# Fitting a minibinder to a DUF6916 protein

How does a small binder grip a surface that mixes greasy side chains, charged loops and exposed backbone? It must cover the nonpolar patches while finding partners for the polar groups it buries. The target is a DUF6916 family protein from Sphingomonas.

Target sequence: MTEELLPRPMVLEEFTPLVGKIVRVDCEPRNVDLTLVEAAPLPDRGATPRPPFVVIFHSDPKVKLLAGIYAMRSGSFGPALVYLENTVPPRDAVPGHYYQAVFN

Starting binder, 93 residues: MNIYLKIILKFIKIFEELAEEVKGENKDEADELEALIKFLREQADILVKEAKTPESRGRKFKYIISALFNNPVVQKLLLKKGKPIGFYEEGKQ

Folding the sequences together gives this model.
């Protein structure tokens, strides 16, 4: 039953303890691991329901996630629903693919 | 009118209609949708006034779409259409 978790508002403070750690993502053909590499507030503070932030994940070069909503978990975190899409690698990036999720 | 703006305006119309439909039955969801509509209007204005290159317009649009699909009411609507199952491609270097 992949629907046991309901969508909910998320806040930056849920992700900051996970920076540097692995999250497991449910996907086809098999579940994969990503590393959470960055969690940061965003300056767009106008008409957002909550303080905006971005999280950035990294995957091994052999795994490239297609844009979509993924269930993810790490230790006591999750399962949580997160929309991921590819983003440009940071400067001097470790090889692989990078993904962003923006919340507000 | 650029394609990104057309898409954002279509989402605004969809969410305006949905917020009106639910406000008598679920005030919290209606409030969330109204906040999302305000966000989309503000971002559409920024897109028009400040994104001067094709690259900057694309980045702004991706930001907007990511925020949209990470919104809990939007996710709830999408789940009614089926499970969210993401996919990966294997073998890339």
């Amino acid at each position: 039953m992949t629907e046991e978790l309901l969508p909910r508002p998320m806040v930056l403070e849920e992700f900051t303890p996970l920076v540097g750690k692995i999250v497991r993502v449910d996907c086809e053909p098999r579940n994969v691991d990503l590393t959470l590499v960055e969690a940061a507030p965003l300056p767009d503070r106008g008409a957002t329901p909550r303080p905006p932030f971005v999280v950035i994940f990294h995957s091994d070069p052999k795994v490239k996630l297609l844009a979509g909503i993924y269930a993810m978990r790490s230790g006591s975190f999750g399962p949580a629903l997160v929309y991921l899409e590819n983003t440009v690698p940071p400067r001097d990036a470790v090889p692989g693919h990078y993904y962003q999720a923006v919340f507000n | 009118m650029n394609i990104y703006l057309k898409i954002i305006l279509k989402f605004i119309k969809i969410f305006e209609e949905l917020a009106e439909e639910v406000k008598g039955e679920n005030k919290d969801e209606a409030d969330e949708l109204e906040a999302l509509i305000k966000f989309l209007r503000e971002q559409a204005d920024i897109l028009v006034k400040e994104a001067k290159t094709p690259e900057s317009r694309g980045r702004k649009f991706k930001y907007i779409i990511s925020a949209l699909f990470n919104n809990p009411v939007v996710q709830k609507l999408l789940l009614k259409k089926g499970k969210p199952i993401g996919f990966y491609e294997e073998g890339k270097q």

Every structure and every effect on binding here is a computer prediction, not a measurement. Each trial alters the binder's parent sequence, the best so far, and its substitutions are carried forward only if the variant is predicted to bind better.

## Helices 2 to 4 and neighbouring loops

Problem 1. We change K to E at position 76, L to M at position 79 and K to P at position 83. K76 grazes target P7, L79 rests on target P7 and L81, and K83 has no steady partner. True or false: the variant binds less tightly?

Solution. True, predicted binding is far weaker. No reliable pose emerges, so contacts cannot explain why.

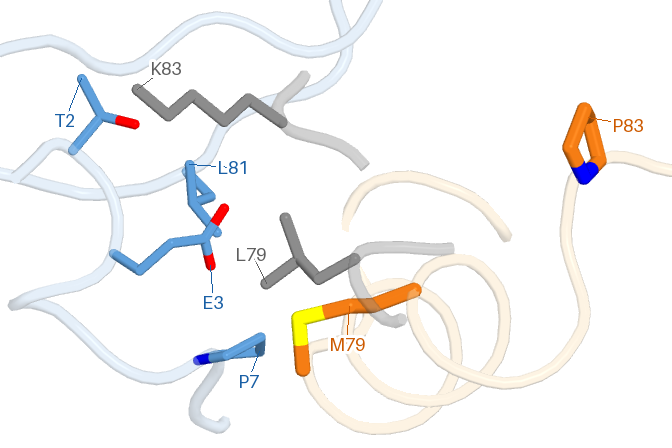
L to M at position 79 and K to P at position 83, overlaid on the parent's pose near target P7 and L81, with old side chains gray, new ones orange and target residues blue. Dashes in these pictures mark polar contacts in a single prediction; the discussion ignores those that don't recur across predictions.

Problem 2. Take N to V at position 70, F to N at position 87 and E to Q at position 90. N70 hydrogen-bonds to the backbone of target Y83 and V102, F87 lies against target E28 and L66, and E90 pairs with target R30. What happens to binding?

Solution. Predicted binding falls sharply. V70 cannot make those hydrogen bonds, N87 keeps its backbone bonds but loses the ring's packing, and Q90 loses the salt bridge. Any of these could matter.

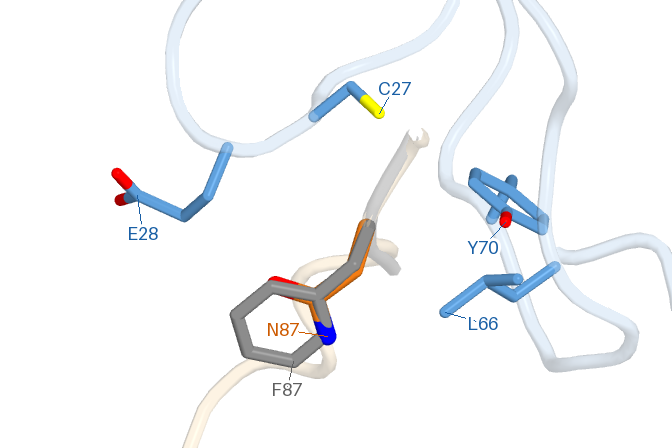
F to N at position 87, near target E28, L66 and Y70.

Problem 3. Consider A to G at position 35, Y to F at position 63 and S to H at position 66. A35 touches target P49, Y63 covers target L42 and V102, and S66 nestles against target Y83 and V102, bonding to the latter's backbone. Would you expect this to help?

Solution. No, it should greatly hinder engagement. The pose becomes uncertain. Histidine may crowd the serine's niche, and glycine may loosen helix 2.

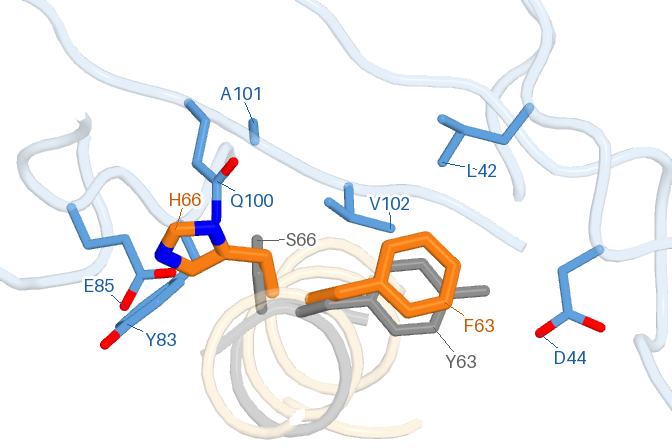
S to H at position 66 and Y to F at position 63, overlaid on the parent's pose near target L42, Y83 and V102.

Problem 4. Now try Y to R at position 63, F to M at position 69 and N to D at position 71. Y63 covers target L42 and V102, F69 meets target Y83, and N71 brushes target R50. Does this variant outperform the parent sequence?

Solution. Yes, it is predicted to, and all three substitutions are carried forward. R63 hydrogen-bonds to target Q100 while still touching V102, flexible M69 reaches target I69 as well as Y83, and D71 forms a salt bridge with target R50. Each plausibly contributes.

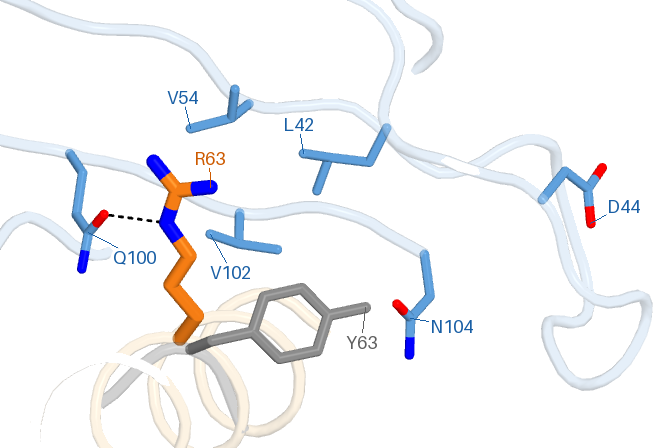
Y to R at position 63, near target L42, Q100 and V102.

Problem 5. We change E to D at position 32, E to Y at position 50 and I to M at position 65. The glutamates pair with target R50 and R45 respectively, and I65 grazes target Y83. True or false: binding weakens?

Solution. True, and the predicted loss is large. None of the new residues holds a steady contact, and binder A35 and K38 lose their grip too. Aspartate keeps the charge but may lack the reach.

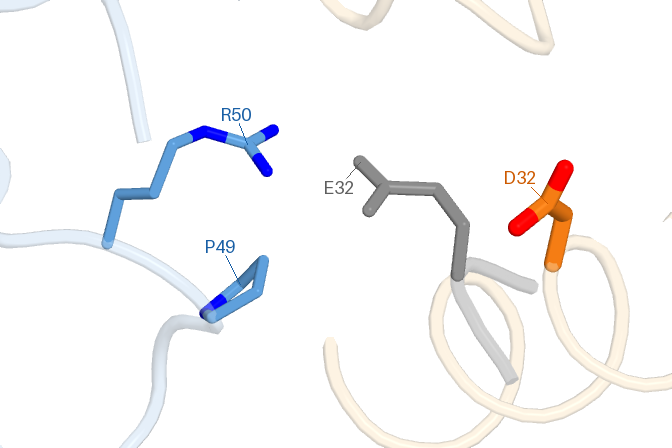
E to D at position 32, near target P49 and R50.

## The terminal strand and the flanking helices

Problem 6. Take Q to M at position 75, G to W at position 86 and E to W at position 89. Q75 touches target P7, G86 pairs backbones with target E28, and E89 does so with target K64 while touching L66. How does binding respond?

Solution. It drops steeply in the prediction, leaving no dependable pose. Tryptophan may not tolerate the backbone shape or tight space that glycine allows.

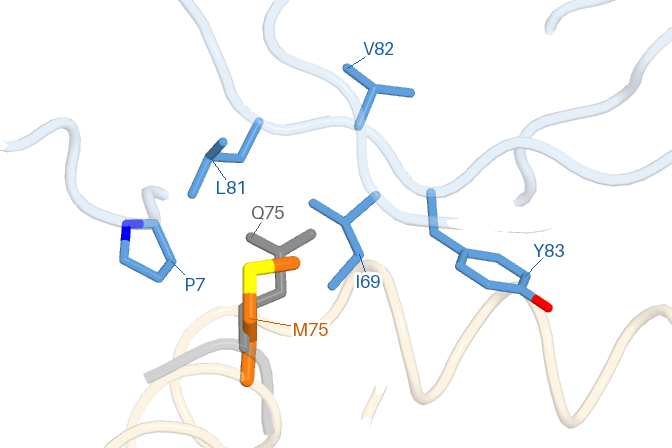
Q to M at position 75, near target P7, L81 and Y83.

Problem 7. Consider F to L at position 39, E to L at position 42 and Y to F at position 88. F39 meets target T48 and N104, and E42 meets target R45 and A47. Y88 lies among target C27 to R30, V32, V63 and L65, hydrogen-bonding to R30. Should this help?

Solution. No, engagement is expected to suffer badly. No trustworthy pose remains. Losing the tyrosine hydroxyl could matter, but so could either helix substitution.

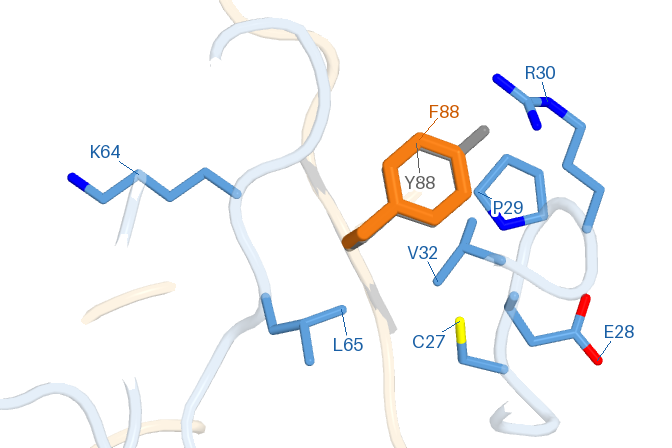
Y to F at position 88, near target E28, R30, V32 and L65.

Problem 8. Try L to F at position 36, E to W at position 89 and E to K at position 90. L36 grazes target N104, E89 holds target K64 and L66, and E90 brushes target R30 and K62. Is it correct that this beats the parent sequence?

Solution. Incorrect, it is predicted to underperform. F36 gains packing on target N104, but W89 loses the backbone bond to target K64, and K90 finds no partner, perhaps repelled by the basic residues nearby. A pose survives, so W89 alone seems not to explain trial 6.

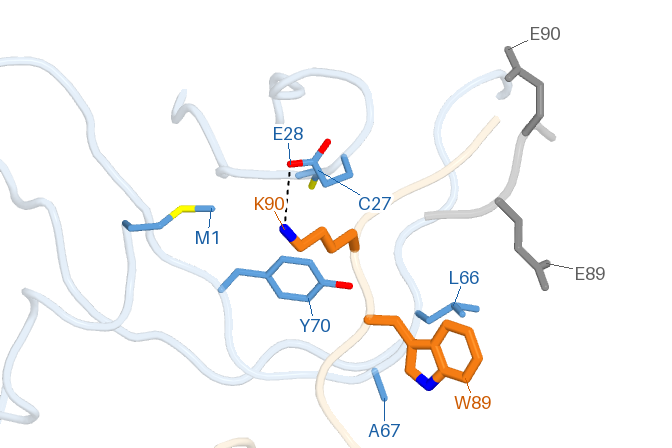
E to W at position 89 and E to K at position 90, with the parent overlaid on the new pose near target E28, L66 and Y70.

Problem 9. We change F to A at position 39, E to S at position 50 and L to F at position 79. F39 meets target T48 and N104, E50 pairs with target R45, and L79 touches target P7. True or false: the variant binds less tightly?

Solution. True, by a wide predicted margin. A39 only grazes target A47, S50 touches nothing steadily, and F79 shifts to target L81. Binder E32 also loses its salt bridge, suggesting that helix 2 sits less securely.

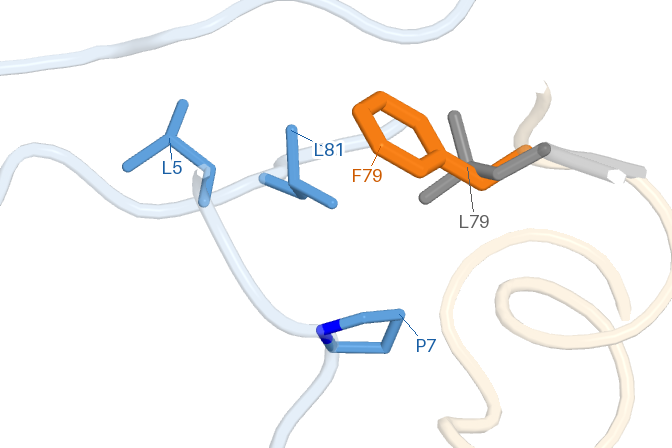
L to F at position 79, near target P7 and L81.

Problem 10. Take I to W at position 46, A to M at position 67 and G to E at position 91. I46 rests on target R45, A67 touches target V102, and G91 pairs backbones with target K62. What becomes of binding?

Solution. Computed binding decreases. M67 adds contact with target N104 and E91 bonds to target H97, but W46 leaves target R45 and binder F39 loses target N104. The losses along helix 2 may outweigh the gains.

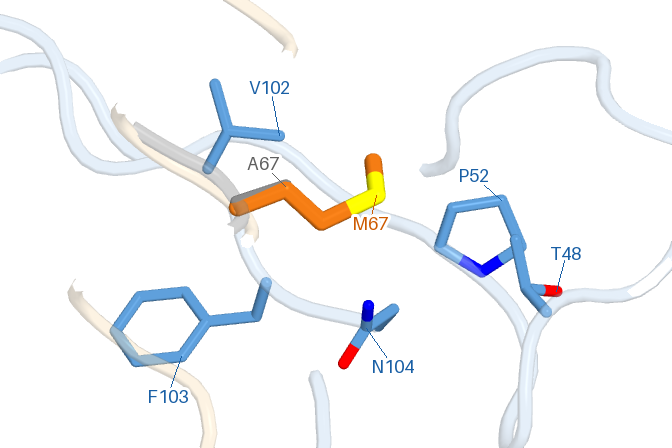
A to M at position 67, near target V102 and N104.

Problem 11. Consider E to Y at position 32, E to K at position 50 and E to D at position 90. The first two pair with target R50 and R45 respectively, while E90 brushes target R30 and K62. Would you expect better engagement?

Solution. No, it should be much poorer. Y32 merely skims target P49, K50 has no partner, and D90 grazes target K62. As in trial 5, removing both salt bridges appears to unseat helix 2.

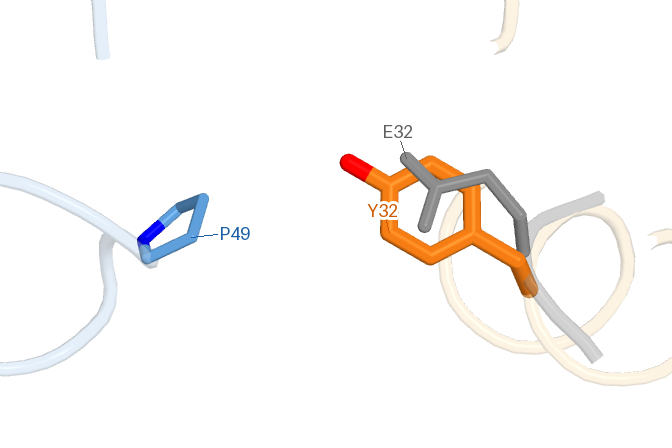
E to Y at position 32, with the parent overlaid on the new pose near target P49.

## The target's arginine loop and strand edges

Problem 12. Try E to D at position 42, R to L at position 63 and Y to I at position 88. E42 meets target R45 and A47, R63 holds target Q100 and V102, and Y88 fills the site between target C27 and L65. Does the variant outperform its parent?

Solution. No, it is predicted to do worse. D42 and L63 hardly reach their partners, and I88 keeps only target C27 and the backbone bond to E28. Shorter side chains probably leave gaps.

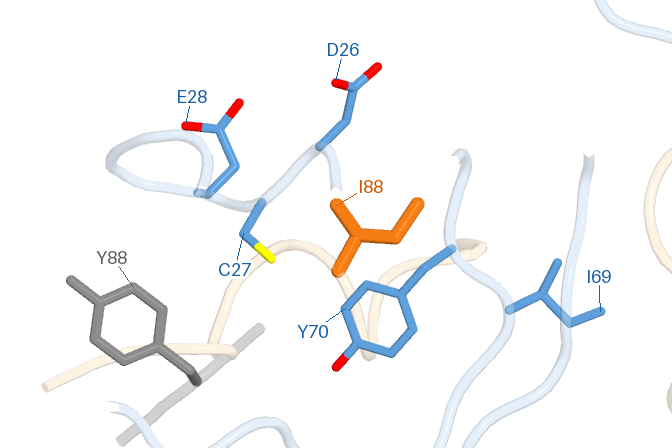
Y to I at position 88, with the parent overlaid on the new pose near target C27 and E28.

Problem 13. We change A to F at position 35, E to Q at position 42 and L to I at position 78. A35 touches target P49, E42 meets target R45 and A47, and L78 grazes target I69. True or false: binding weakens?

Solution. False, predicted binding is tighter, and all three substitutions enter the parent sequence. F35 spreads across target A47, T48 and P49, Q42 adds a hydrogen bond to the backbone of target R45, and I78 still only grazes. Fuller coverage of this loop likely helps, even though binder E50 loses its salt bridge.

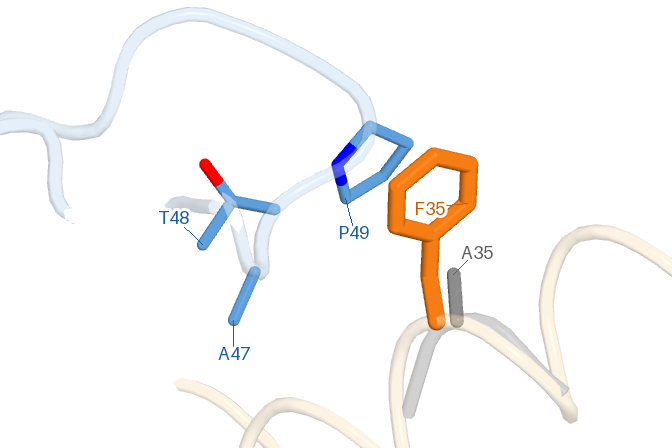
A to F at position 35, near target A47, T48 and P49.

Problem 14. Take I to V at position 37, Q to K at position 75 and K to L at position 76. I37 has no steady partner, Q75 touches target P7, and K76 brushes it. Which way does binding move?

Solution. Down, according to the prediction. V37 stays out of contact, K75 adds a bond to the backbone of target L81, and L76 settles on target P7. Yet binder M69, P84 and G86 each lose a contact, so local gains may cost fit elsewhere.

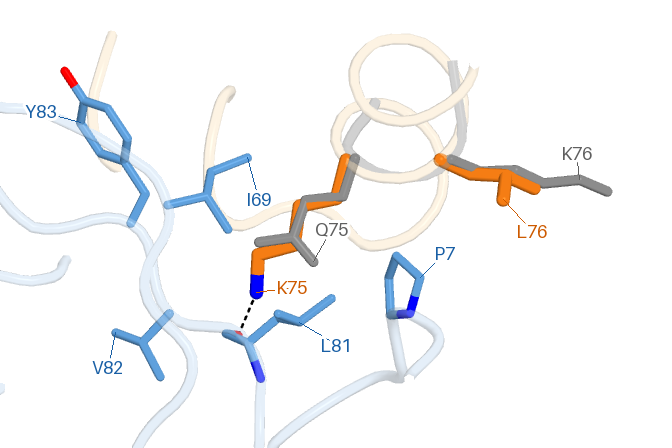
Q to K at position 75 and K to L at position 76, near target P7 and L81.

Problem 15. Consider F to S at position 35, P to F at position 84 and E to V at position 89. F35 covers target A47 to P49, P84 meets target I69 and L81, and E89 holds target K64 and L66. Should this aid engagement?

Solution. No, it should hurt severely. With no settled pose, we can only suspect the lost ring at 35 or the lost proline rigidity at 84.

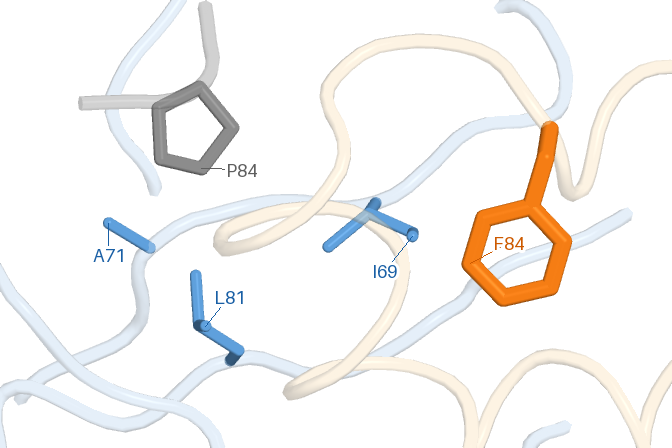
P to F at position 84, overlaid on the parent's pose near target I69 and L81.

Problem 16. Try S to W at position 66, K to R at position 81 and F to Y at position 87. S66 nestles against target Y83 and V102, K81 touches target E4, and F87 lies against target E28 and L66. Is it correct that this improves on the parent sequence?

Solution. Incorrect, it is predicted to fall far short. No credible pose forms. As in trial 3, a ring replaces S66, which suggests crowding without proving it.

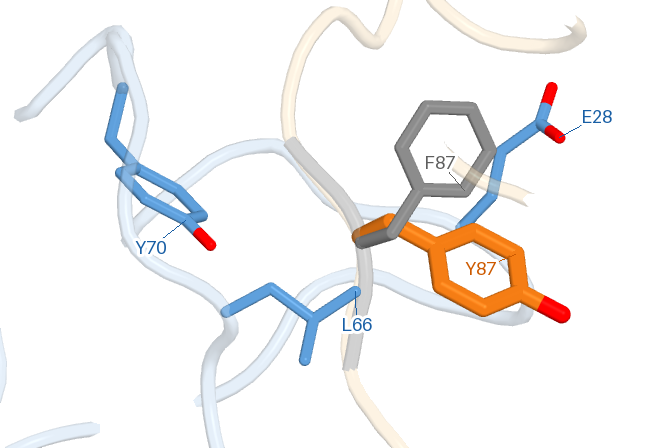
F to Y at position 87, near target E28, L66 and Y70.

Problem 17. We change D to N at position 71, I to T at position 78 and Y to R at position 88. D71 pairs with target R50, I78 grazes target I69, and Y88 fills the site between target C27 and L65. True or false: the variant binds less tightly?

Solution. True, as modelled. T78 gains packing on target I69, but neutral N71 loses the salt bridge and R88 makes only a backbone bond to target K64. The lost charge and ring are both plausible causes.

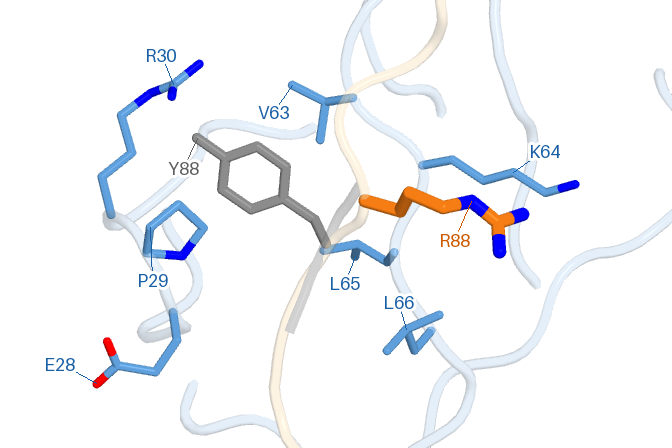
Y to R at position 88, near target R30, K64 and L65.

Problem 18. Take F to G at position 39, A to S at position 67 and I to W at position 78. F39 touches target N104, A67 touches target V102, and I78 grazes target I69. What happens to binding?

Solution. Predicted binding declines. S67 keeps its contact, but G39 only skims target A47 and W78 finds no partner. Removing the ring at 39 may again weaken the hold of helix 2.

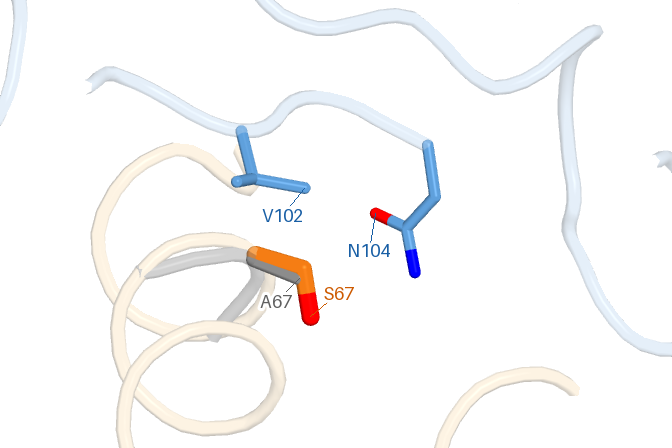
A to S at position 67, near target V102 and N104.

## The whole interface

The best design comes from trial 13 and has a confidently predicted interface. It carries F35, Q42, R63, M69, D71 and I78.

Final binder: MNIYLKIILKFIKIFEELAEEVKGENKDEADELEFLIKFLRQQADILVKEAKTPESRGRKFKRIISALMNDPVVQKLILKKGKPIGFYEEGKQ

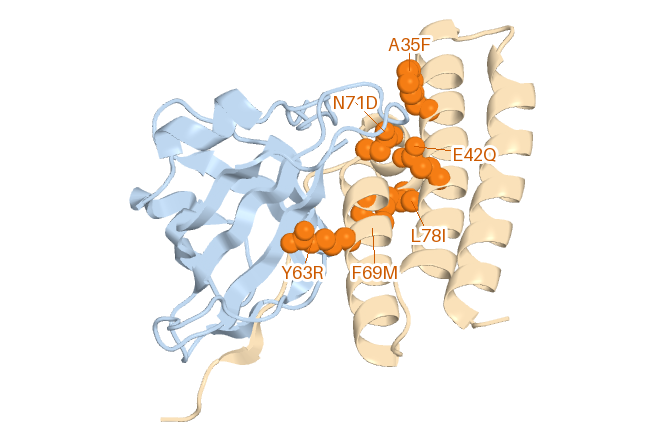
The final complex, with the target pale blue, the binder pale orange and side chains that differ from the start as orange spheres.

What does this target want? Substitutions always come in threes, so each preference is an inference. On helix 2, the predictions favor aromatic rings at 35 and 39 and glutamine at 42, covering the target's loop from R45 to P49 and its terminal N104. Target R50 is best met by acids, binder E32 and D71.

Along helix 3, they favor a long hydrogen-bond donor at 63, small residues at 66 and 67, and a flexible nonpolar one at 69. Binder S66 and N70 satisfy the target's backbone at V102 and Y83. In the tail, they favor G86, F87 and Y88, with backbone pairing intact from 86 to 91.

The predictions argue against bulk at 66 or 86, small residues at 35 or 39, replacing Y88, and stripping acids from beside the target's arginines. A new contact seems worth little when it loosens the fit elsewhere.